The starting design is an antibody Fv directed at an anti-sigma-factor antagonist protein from Gammaproteobacteria, possibly a single domain of it.

Target sequence: MGVKTQVNDGVVNIYIKGNFDISCYDDFNRTLNEHLDSASKFVIDLSETTYMDSSALGMLLLLREKTGGNPAKIEFTNVTPEVMNILKVAKFDQLFTIV

Starting design: VH: QVQLVQSGAEVKKPGSSVKVSCKASGGSIKGHDISWVRQAPGQGLEYLGEVVPIFDFANYNKKFKGRVTITADKSTSTAYMELSSLRSEDTAVYYCARLRVPYDDTDGGRAYWGQGTMVTVSS VL: DVVMTQSPLSLPVTLGQPASISCRSSQSLQYSNGDSRLNWFQQRPGQSPRRLIYKASNRASGVPDRFSGSGSGTDFTLKISRVEAEDVGVYYCMQDFGLIFTFGQGTKLEIK

This is the structural model for those sequences.
Amino acid sequence: MGVKTQVNDGVVNIYIKGNFDISCYDDFNRTLNEHLDSASKFVIDLSETTYMDSSALGMLLLLREKTGGNPAKIEFTNVTPEVMNILKVAKFDQLFTIV
Amino acid sequence: QVQLVQSGAEVKKPGSSVKVSCKASGGSIKGHDISWVRQAPGQGLEYLGEVVPIFDFANYNKKFKGRVTITADKSTSTAYMELSSLRSEDTAVYYCARLRVPYDDTDGGRAYWGQGTMVTVSS
Amino acid sequence: DVVMTQSPLSLPVTLGQPASISCRSSQSLQYSNGDSRLNWFQQRPGQSPRRLIYKASNRASGVPDRFSGSGSGTDFTLKISRVEAEDVGVYYCMQDFGLIFTFGQGTKLEIK
């Protein structure tokens, strides 16, 4: 459970295991700050994400702000139906690339 | 123990706006969502939306989109709900609440509700 | 929107007898981890609501054990094993599966 990071050729892969909520904030924010200047892209893998709330959406907006609002810089992968529903209700499918 | 204290009752004319405050005491709102729920006289509960103060991020029930603005001031531990273009059917008690259940269940599933603010809309 | 439907809307009960309230959602409230995001609130006359049950079956802190919740997916039940005078009030189910919470219509519990 928690935030796990792997960097491959400038691509920062962030894995969220379990609940994506306020408990992830410190690790998520630290990962962003550590890699922001060097990352070519952030890939958020939600395959093991079992819960997501408004705090998670806030963290994703923070990521978007820090990357200058460039949709090419952020990608979501392995999105479950319940997570996709949250993202669509918040109109995040209009702000981000979801693969 | 966290206590949510709301501003006092208001009487408003149709077409005007109302802004209700919700101050947390005995704790901070910074790490917690603040939701707003209303209840018309003799009626059930209706969710308006929430604010996530740490991100200054709000979600709204589509039914009220365009008329409701929910904000927070972390420095004063106060959340606000503003409802514009008031109509007589907006007459209700407005509650602020901490409703979202945290992942780790640190509050034991407890919800915290303000005392309610009666807003009466009449000509 | 997720529509929450309660039954019955009015529930007269004899003191000491069990009570049961049903809630049905228009879509599944179950997350991948098995949790169903369904809550039960009690509102006593003249008071703010309080949570009784979260995640379908977990009793909130301070709630007497005569209250229990069950169900998953779309069908949920709140049970009071032995109704007491202090249980008079309106009971609401609420989903917190999505970003926008929705409540059932309420069930008014009265002592007959």
């Amino acid at each position: 459970m928690g935030v796990k990071t792997q960097v491959n050729d400038g691509v920062v892969n962030i894995y969220i295991k379990g609940n994506f909520d306020i408990s992830c904030y410190d690790d998520f924010n630290r990962t962003l700050n550590e890699h922001l200047d060097s990352a070519s892209k952030f890939v958020i893998d939600l395959s093991e994400t079992t819960y997501m709330d408004s705090s998670a959406l806030g963290m994703l907006l923070l990521l978007r702000e820090k990357t200058g609002g460039n949709p090419a810089k952020i990608e979501f992968t392995n999105v479950t139906p319940e997570v996709m529903n949250i993202l669509k209700v918040a109109k995040f499918d209009q702000l981000f690339t979801i693969v | 123990q966290v206590q949510l204290v709301q501003s006092g009752a208001e009487v408003k004319k149709p077409g005007s706006s109302v802004k209700v405050s919700c101050k947390a005491s005995g704790g901070s709102i910074k790490g917690h969502d603040i939701s707003w729920v209303r209840q018309a006289p003799g009626q059930g509960l209706e969710y308006l939306g929430e604010v996530v103060p740490i991100f200054d991020f709000a979600n709204y029930n589509k039914k009220f989109k365009g008329r409701v603005t929910i904000t927070a001031d972390k420095s004063t531990s106060t959340a606000y709900m503003e409802l514009s273009s008031l109509r007589s059917e907006d007459t209700a008690v407005y509650y602020c609440a901490r409703l979202r259940v945290p992942y780790d269940d640190t509050d034991g599933g407890r919800a915290y509700w303000g005392q309610g603010t009666m807003v009466t809309v009449s000509s | 929107d997720v529509v929450m439907t309660q039954s019955p809307l009015s529930l007269p009960v004899t003191l000491g007898q069990p009570a049961s309230i049903s809630c049905r959602s228009s879509q599944s409230l179950q997350y991948s981890n098995g949790d169903s995001r369904l809550n039960w609130f009690q509102q006593r006359p003249g008071q703010s609501p309080r949570r009784l049950i979260y995640k379908a079956s977990n009793r909130a802190s301070g709630v007497p054990d005569r209250f229990s919740g069950s169900g998953s997916g779309t069908d949920f039940t709140l049970k009071i094993s032995r109704v007491e005078a202090e249980d008079v009030g309106v009971y609401y189910c609420m989903q917190d599966f999505g970003l926008i919470f929705t409540f059932g219509q309420g069930t008014k519990l009265e002592i007959k």

All structures and binding effects described here are inferred by computation, not observed. Binder residues are marked HC (heavy chain) or LC (light chain), and unmarked residues belong to the target. Numbering is sequential along each chain.

The Fv sits over the target helix that begins at Ser54. HC Glu50, HC Asn59 and HC Arg100 hydrogen bond to that serine. In CDR-H2, HC Phe55 covers Tyr25, Ser55, Gly58 and Met59, while HC Phe57 lies against Leu57 and Leu61. The light chain meets loop residues Thr50 and Tyr51 and reaches Glu82 on another helix. Each mutant is compared with the parent sequence, meaning the best design so far.

## Mutant 1: HC Phe55Pro, LC Phe97Tyr

Combining HC Phe55Pro with LC Phe97Tyr gives a far poorer predicted binder. Proline removes the ring covering Gly58 and Met59 and constrains CDR-H2, while tyrosine adds a hydroxyl where CDR-L3 touched Glu82. The mutant cannot be placed reliably on the target, and neither replacement can be blamed alone.

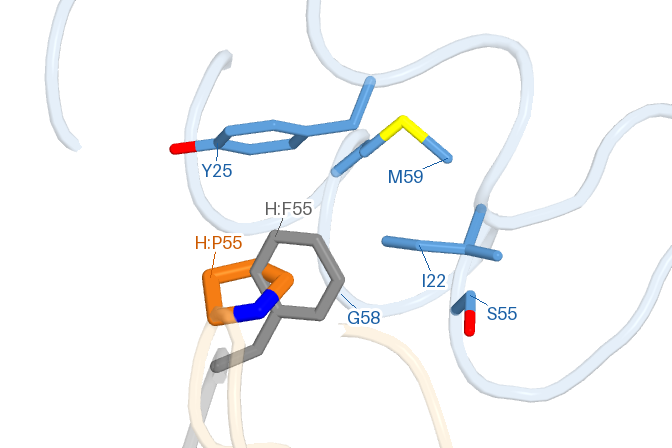
HC Phe55Pro near target Tyr25, Gly58 and Met59, with the old side chain gray, the new one orange and target residues blue. Dashes in these pictures mark polar contacts in a single prediction; the discussion ignores those that don't recur across predictions.

## Mutant 2: HC Phe57Trp

With HC Phe57Trp, the Fv is less likely to bind, by the model. Phenylalanine lay against Leu57 and Leu61. The larger indole may fit this hydrophobic patch poorly, although the modelled complex is too uncertain to show how.

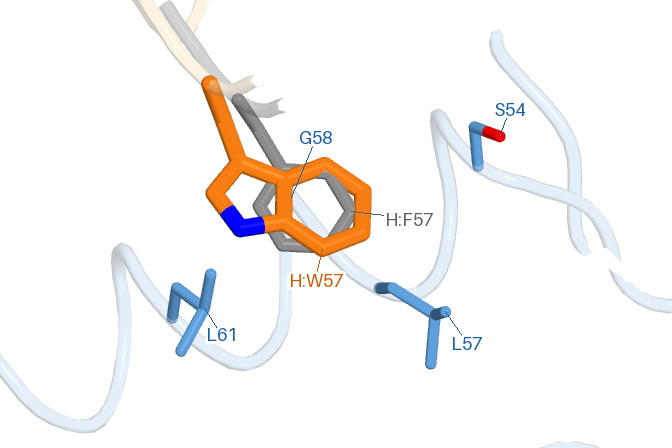
HC Phe57Trp beside target Leu57 and Leu61.

## Mutant 3: LC Ser32Thr

LC Ser32Thr leaves predicted binding essentially unchanged and is not kept. Threonine retains a hydroxyl, and the side-chain and backbone hydrogen bonds between this CDR-L1 position and Glu82 persist. Added packing against Glu82 brings no evident benefit.

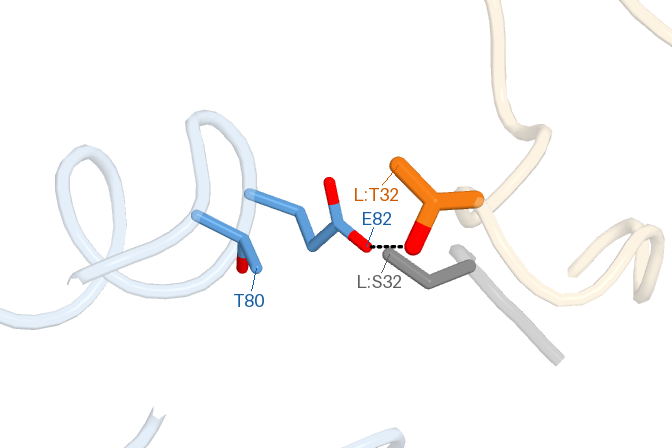
LC Ser32Thr with target Thr80 and Glu82.

## Mutant 4: HC Val52Ile, HC Ile54Pro, LC Leu99Phe

Together, HC Val52Ile, HC Ile54Pro and LC Leu99Phe make a poorer predicted binder. In the parent sequence, HC Val52 touches Ser54 and Ser55, HC Ile54 touches Tyr25, and LC Leu99 meets Asp53, Leu57 and Ile86. Extra bulk or a stiffer loop could disturb this fit, but no dependable structure separates these possibilities.

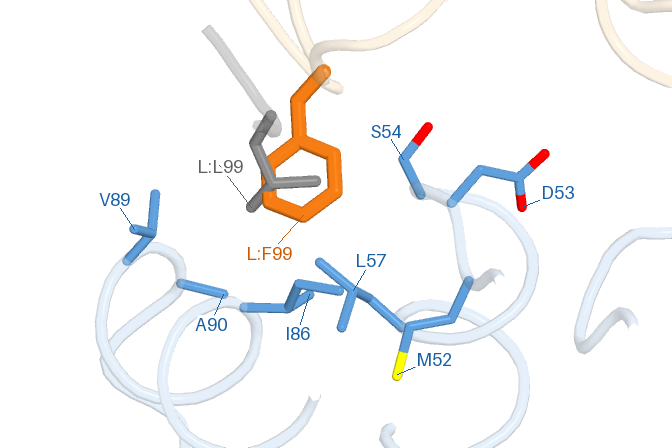
LC Leu99Phe among target Asp53, Leu57 and Ile86.

## Mutant 5: HC Phe55Tyr, HC Asn59Tyr, LC Arg37Val

The mutant carrying HC Phe55Tyr, HC Asn59Tyr and LC Arg37Val is much less likely to bind, by the model. It adds a hydroxyl to the ring near Met59, replaces the amide bonded to Ser54, and removes the arginine bonded to Tyr51. Any of these could contribute, and its placement on the target is uncertain.

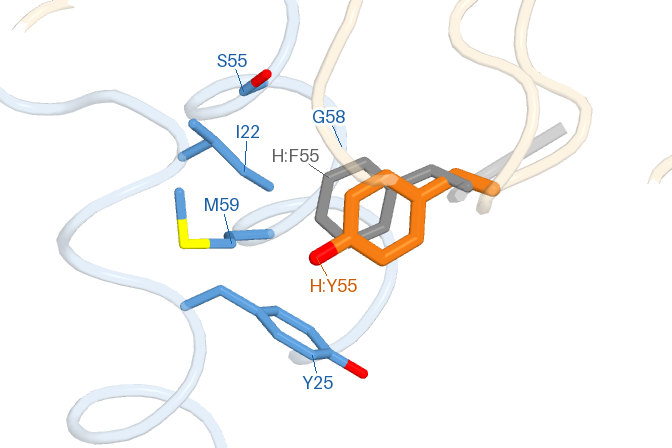
HC Phe55Tyr laid onto the earlier design's pose, near target Tyr25, Gly58 and Met59.

## Mutant 6: HC Gly31Tyr

HC Gly31Tyr yields a better predicted binder and becomes the parent sequence. Glycine in CDR-H1 only grazed Ile22, whereas tyrosine rests against both Ile22 and Tyr25, probably burying more of their nonpolar surface. Elsewhere, HC Phe55 reaches Ile22, LC Leu99 meets Ser54, and HC Asp33 takes over from HC Asn59 in hydrogen bonding to Ser54.

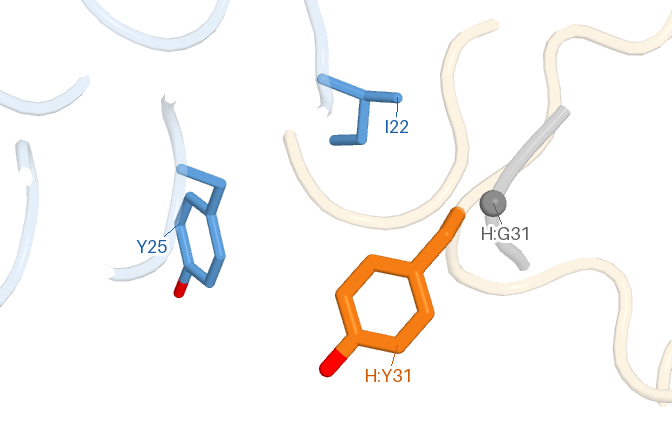
HC Gly31Tyr with target Ile22 and Tyr25.

## Mutant 7: HC Asn59Phe

The replacement HC Asn59Phe makes binding less likely, by the model. This CDR-H2 asparagine only brushed Ser54, and phenylalanine finds no lasting partner. The contacts do little to explain the decline.

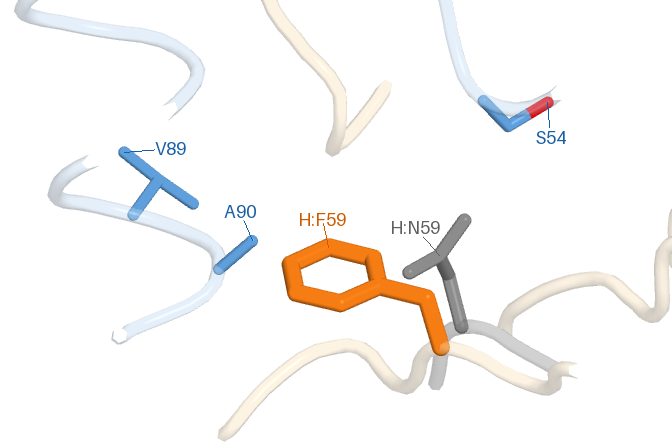
HC Asn59Phe near target Ser54, Val89 and Ala90.

## Mutant 8: HC Arg100Gly

HC Arg100Gly is a poorer predicted binder. The CDR-H3 arginine lay against Asp53 and hydrogen bonded to Ser54, and glycine does neither. HC Asp33 also loses its bond to Ser54 and sits close to Asp53, suggesting that the arginine's positive charge had offset repulsion between these acids.

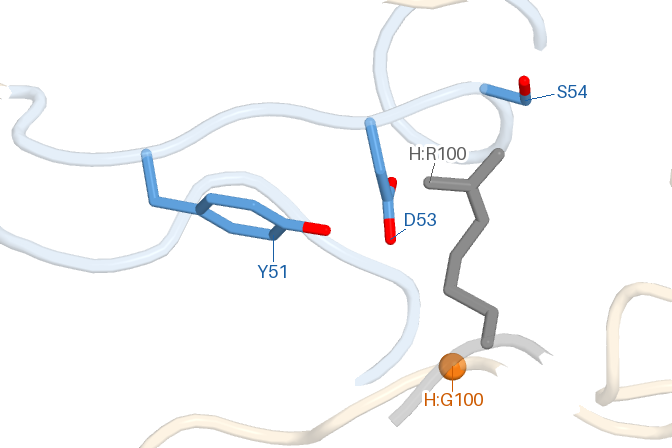
HC Arg100Gly with target Tyr51, Asp53 and Ser54.

## Mutant 9: HC Phe55Gln, HC Phe57Leu

Pairing HC Phe55Gln with HC Phe57Leu leaves the Fv far less likely to bind, by the model. The rings covered much of the helix face from Ser54 to Leu61. A polar amide and a smaller aliphatic group may cover it less well, though no reliable arrangement emerges to confirm this.

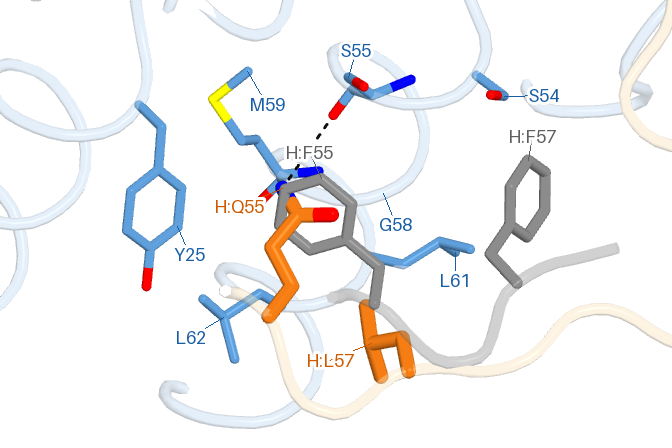
HC Phe55Gln and HC Phe57Leu near target Tyr25, Gly58, Met59 and Leu61.

## Mutant 10: HC Phe55Ser, HC Tyr103Ser

HC Phe55Ser with HC Tyr103Ser produces a better predicted binder, and both enter the parent sequence. HC Ser55 trades broad aromatic packing for contact with Gly58 and a hydrogen bond to its backbone, while HC Ile54 now touches Gly58 and Met59. In CDR-H3, HC Ser103 keeps the tyrosine's contact with Asn19 and adds hydrogen bonds to Asp21 and Ser23. A small hydroxyl side chain plausibly suits this polar patch, but the effects of the two replacements cannot be separated.

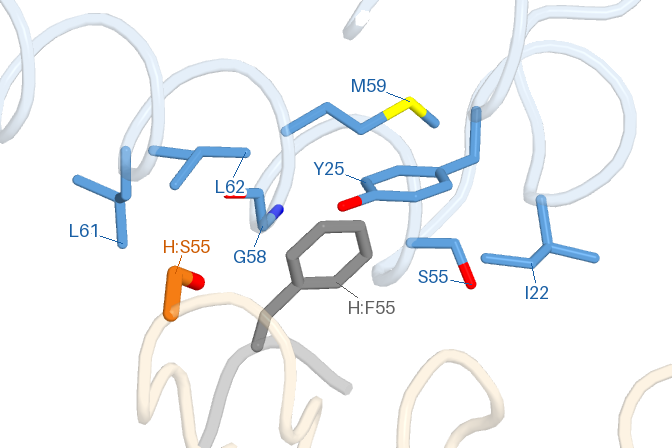
HC Phe55Ser beside target Tyr25, Gly58 and Met59.

## Mutant 11: HC Ser55Met

HC Ser55Met is less likely to bind, by the model. Methionine spreads over Tyr25, Ser55, Gly58 and Met59 but gives up the hydrogen bond to the Gly58 backbone. HC Ile54 also leaves Gly58 and Met59, and LC Arg37 loses its bond to Tyr51. Packing by a flexible chain apparently does not repay these losses.

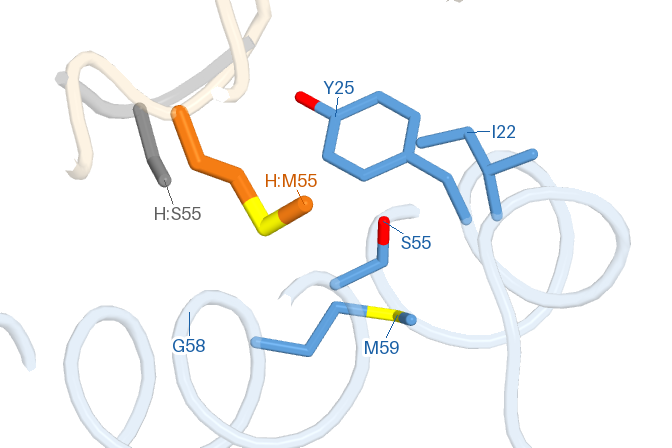
HC Ser55Met near target Tyr25, Gly58 and Met59, with the old binder laid onto the new pose.

## Mutant 12: HC Phe57Ile

Introducing HC Phe57Ile gives a poorer predicted binder. Phenylalanine spanned Ser54, Leu57, Leu61 and Phe92, whereas isoleucine reaches only Leu61. Since tryptophan also fares worse here, the site seems to favor phenylalanine's size and shape over hydrophobicity alone.

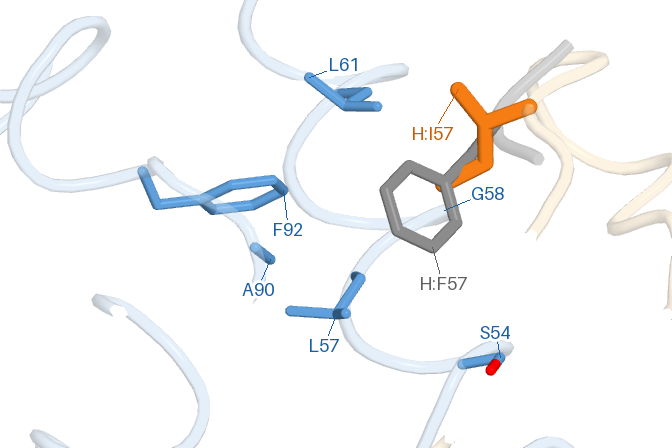
HC Phe57Ile among target Ser54, Leu57, Leu61 and Phe92.

## Mutant 13: LC Asn33Thr

After LC Asn33Thr, binding is less likely, by the model. Both side chains touch Thr50 from CDR-L1, but only asparagine hydrogen bonds to Asn19. Threonine's hydroxyl probably lacks the amide's reach.

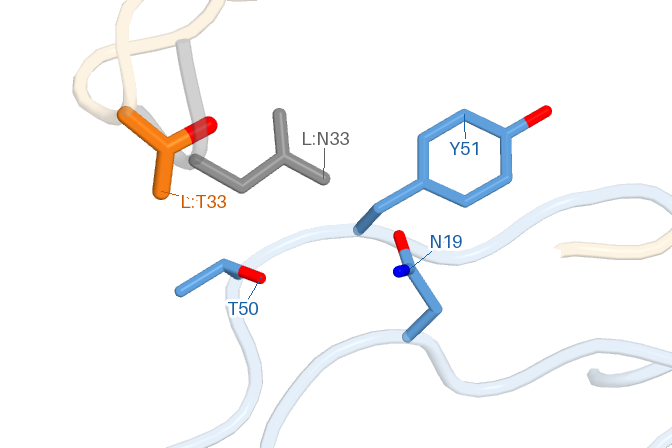
LC Asn33Thr with target Asn19, Thr50 and Tyr51.

## Mutant 14: HC Glu50Asp

The HC Glu50Asp mutant is a poorer predicted binder. Aspartate keeps the charge but is a methylene shorter, and the hydrogen bond from this position to Ser54 disappears. HC Asp33 picks up a bond to Ser54, but HC Ile54 exchanges Tyr25, Gly58 and Met59 for Leu62. Side-chain length appears to matter here.

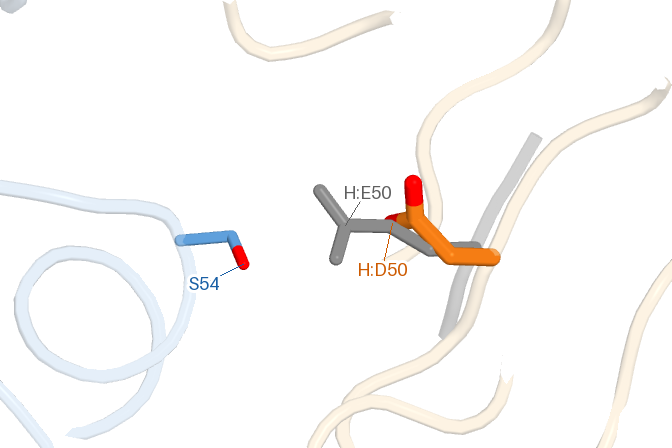
HC Glu50Asp with target Ser54.

## Mutant 15: HC Asp33Gln, HC Ser55Phe, LC Tyr31Leu

With HC Asp33Gln, HC Ser55Phe and LC Tyr31Leu, the Fv is more likely to bind, by the model, and all three are kept. HC Asp33 bonded only to Ser55, whereas glutamine bonds to Asp53, Ser54 and Ser55. Its longer, neutral side chain may be a better neighbor for the target's aspartate.

HC Phe55 again covers Tyr25, Ser55, Gly58 and Met59, in place of the serine's hydrogen bond. LC Leu31 keeps the tyrosine's contact with Tyr51 but not with Glu82. Nearby, HC Arg100 gains a bond to Tyr51 and HC Ser103 gains one to Asn19. The improvement belongs to the combination, since no replacement is isolated.

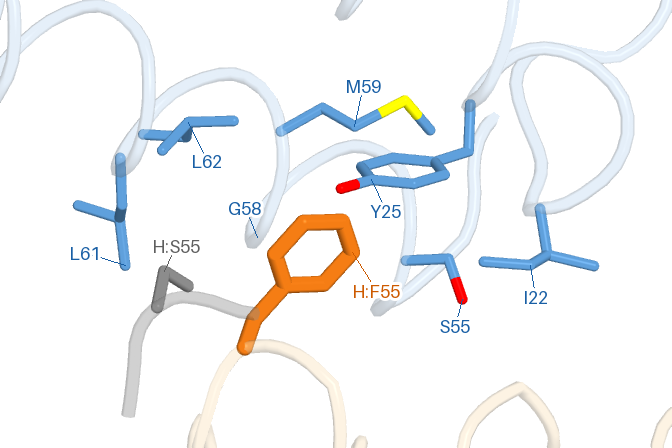
HC Ser55Phe near target Tyr25, Ser55, Gly58 and Met59.

## The resulting design

Mutant 15 ranks highest and is a far better predicted binder than the starting design. It differs from the start by HC Gly31Tyr, HC Asp33Gln, HC Tyr103Ser and LC Tyr31Leu, and its interface is modelled with confidence.

Final sequence: VH: QVQLVQSGAEVKKPGSSVKVSCKASGGSIKYHQISWVRQAPGQGLEYLGEVVPIFDFANYNKKFKGRVTITADKSTSTAYMELSSLRSEDTAVYYCARLRVPSDDTDGGRAYWGQGTMVTVSS VL: DVVMTQSPLSLPVTLGQPASISCRSSQSLQLSNGDSRLNWFQQRPGQSPRRLIYKASNRASGVPDRFSGSGSGTDFTLKISRVEAEDVGVYYCMQDFGLIFTFGQGTKLEIK

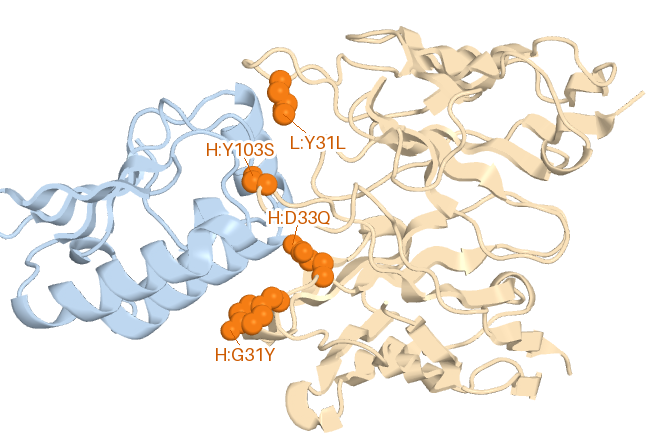
The whole final complex, with the target pale blue, the binder pale orange and side chains that differ from the start as orange spheres.

The predictions favor aromatic side chains over the target's nonpolar helical surfaces: HC Tyr31 on Ile22 and Tyr25, and HC Phe57 on Leu57 and Leu61. HC position 55, over Gly58, is less clear-cut. Phenylalanine and serine each appear in improved combinations, while methionine ranks below serine.

Around Asp53, Ser54 and Ser55, the predictions favor long hydrogen-bonding side chains: HC Glu50, HC Arg100 and, as part of a combination, HC Gln33. Smaller polar residues suit the region near Asn19 and Asp21, namely LC Asn33 and, also in combination, HC Ser103.

By the model, a designer should avoid shortening HC Glu50, stripping away the HC Arg100 side chain, resizing HC Phe57 or placing an aromatic ring at HC position 59. Prolines at HC positions 54 and 55 also warrant caution, although each appears only alongside other replacements.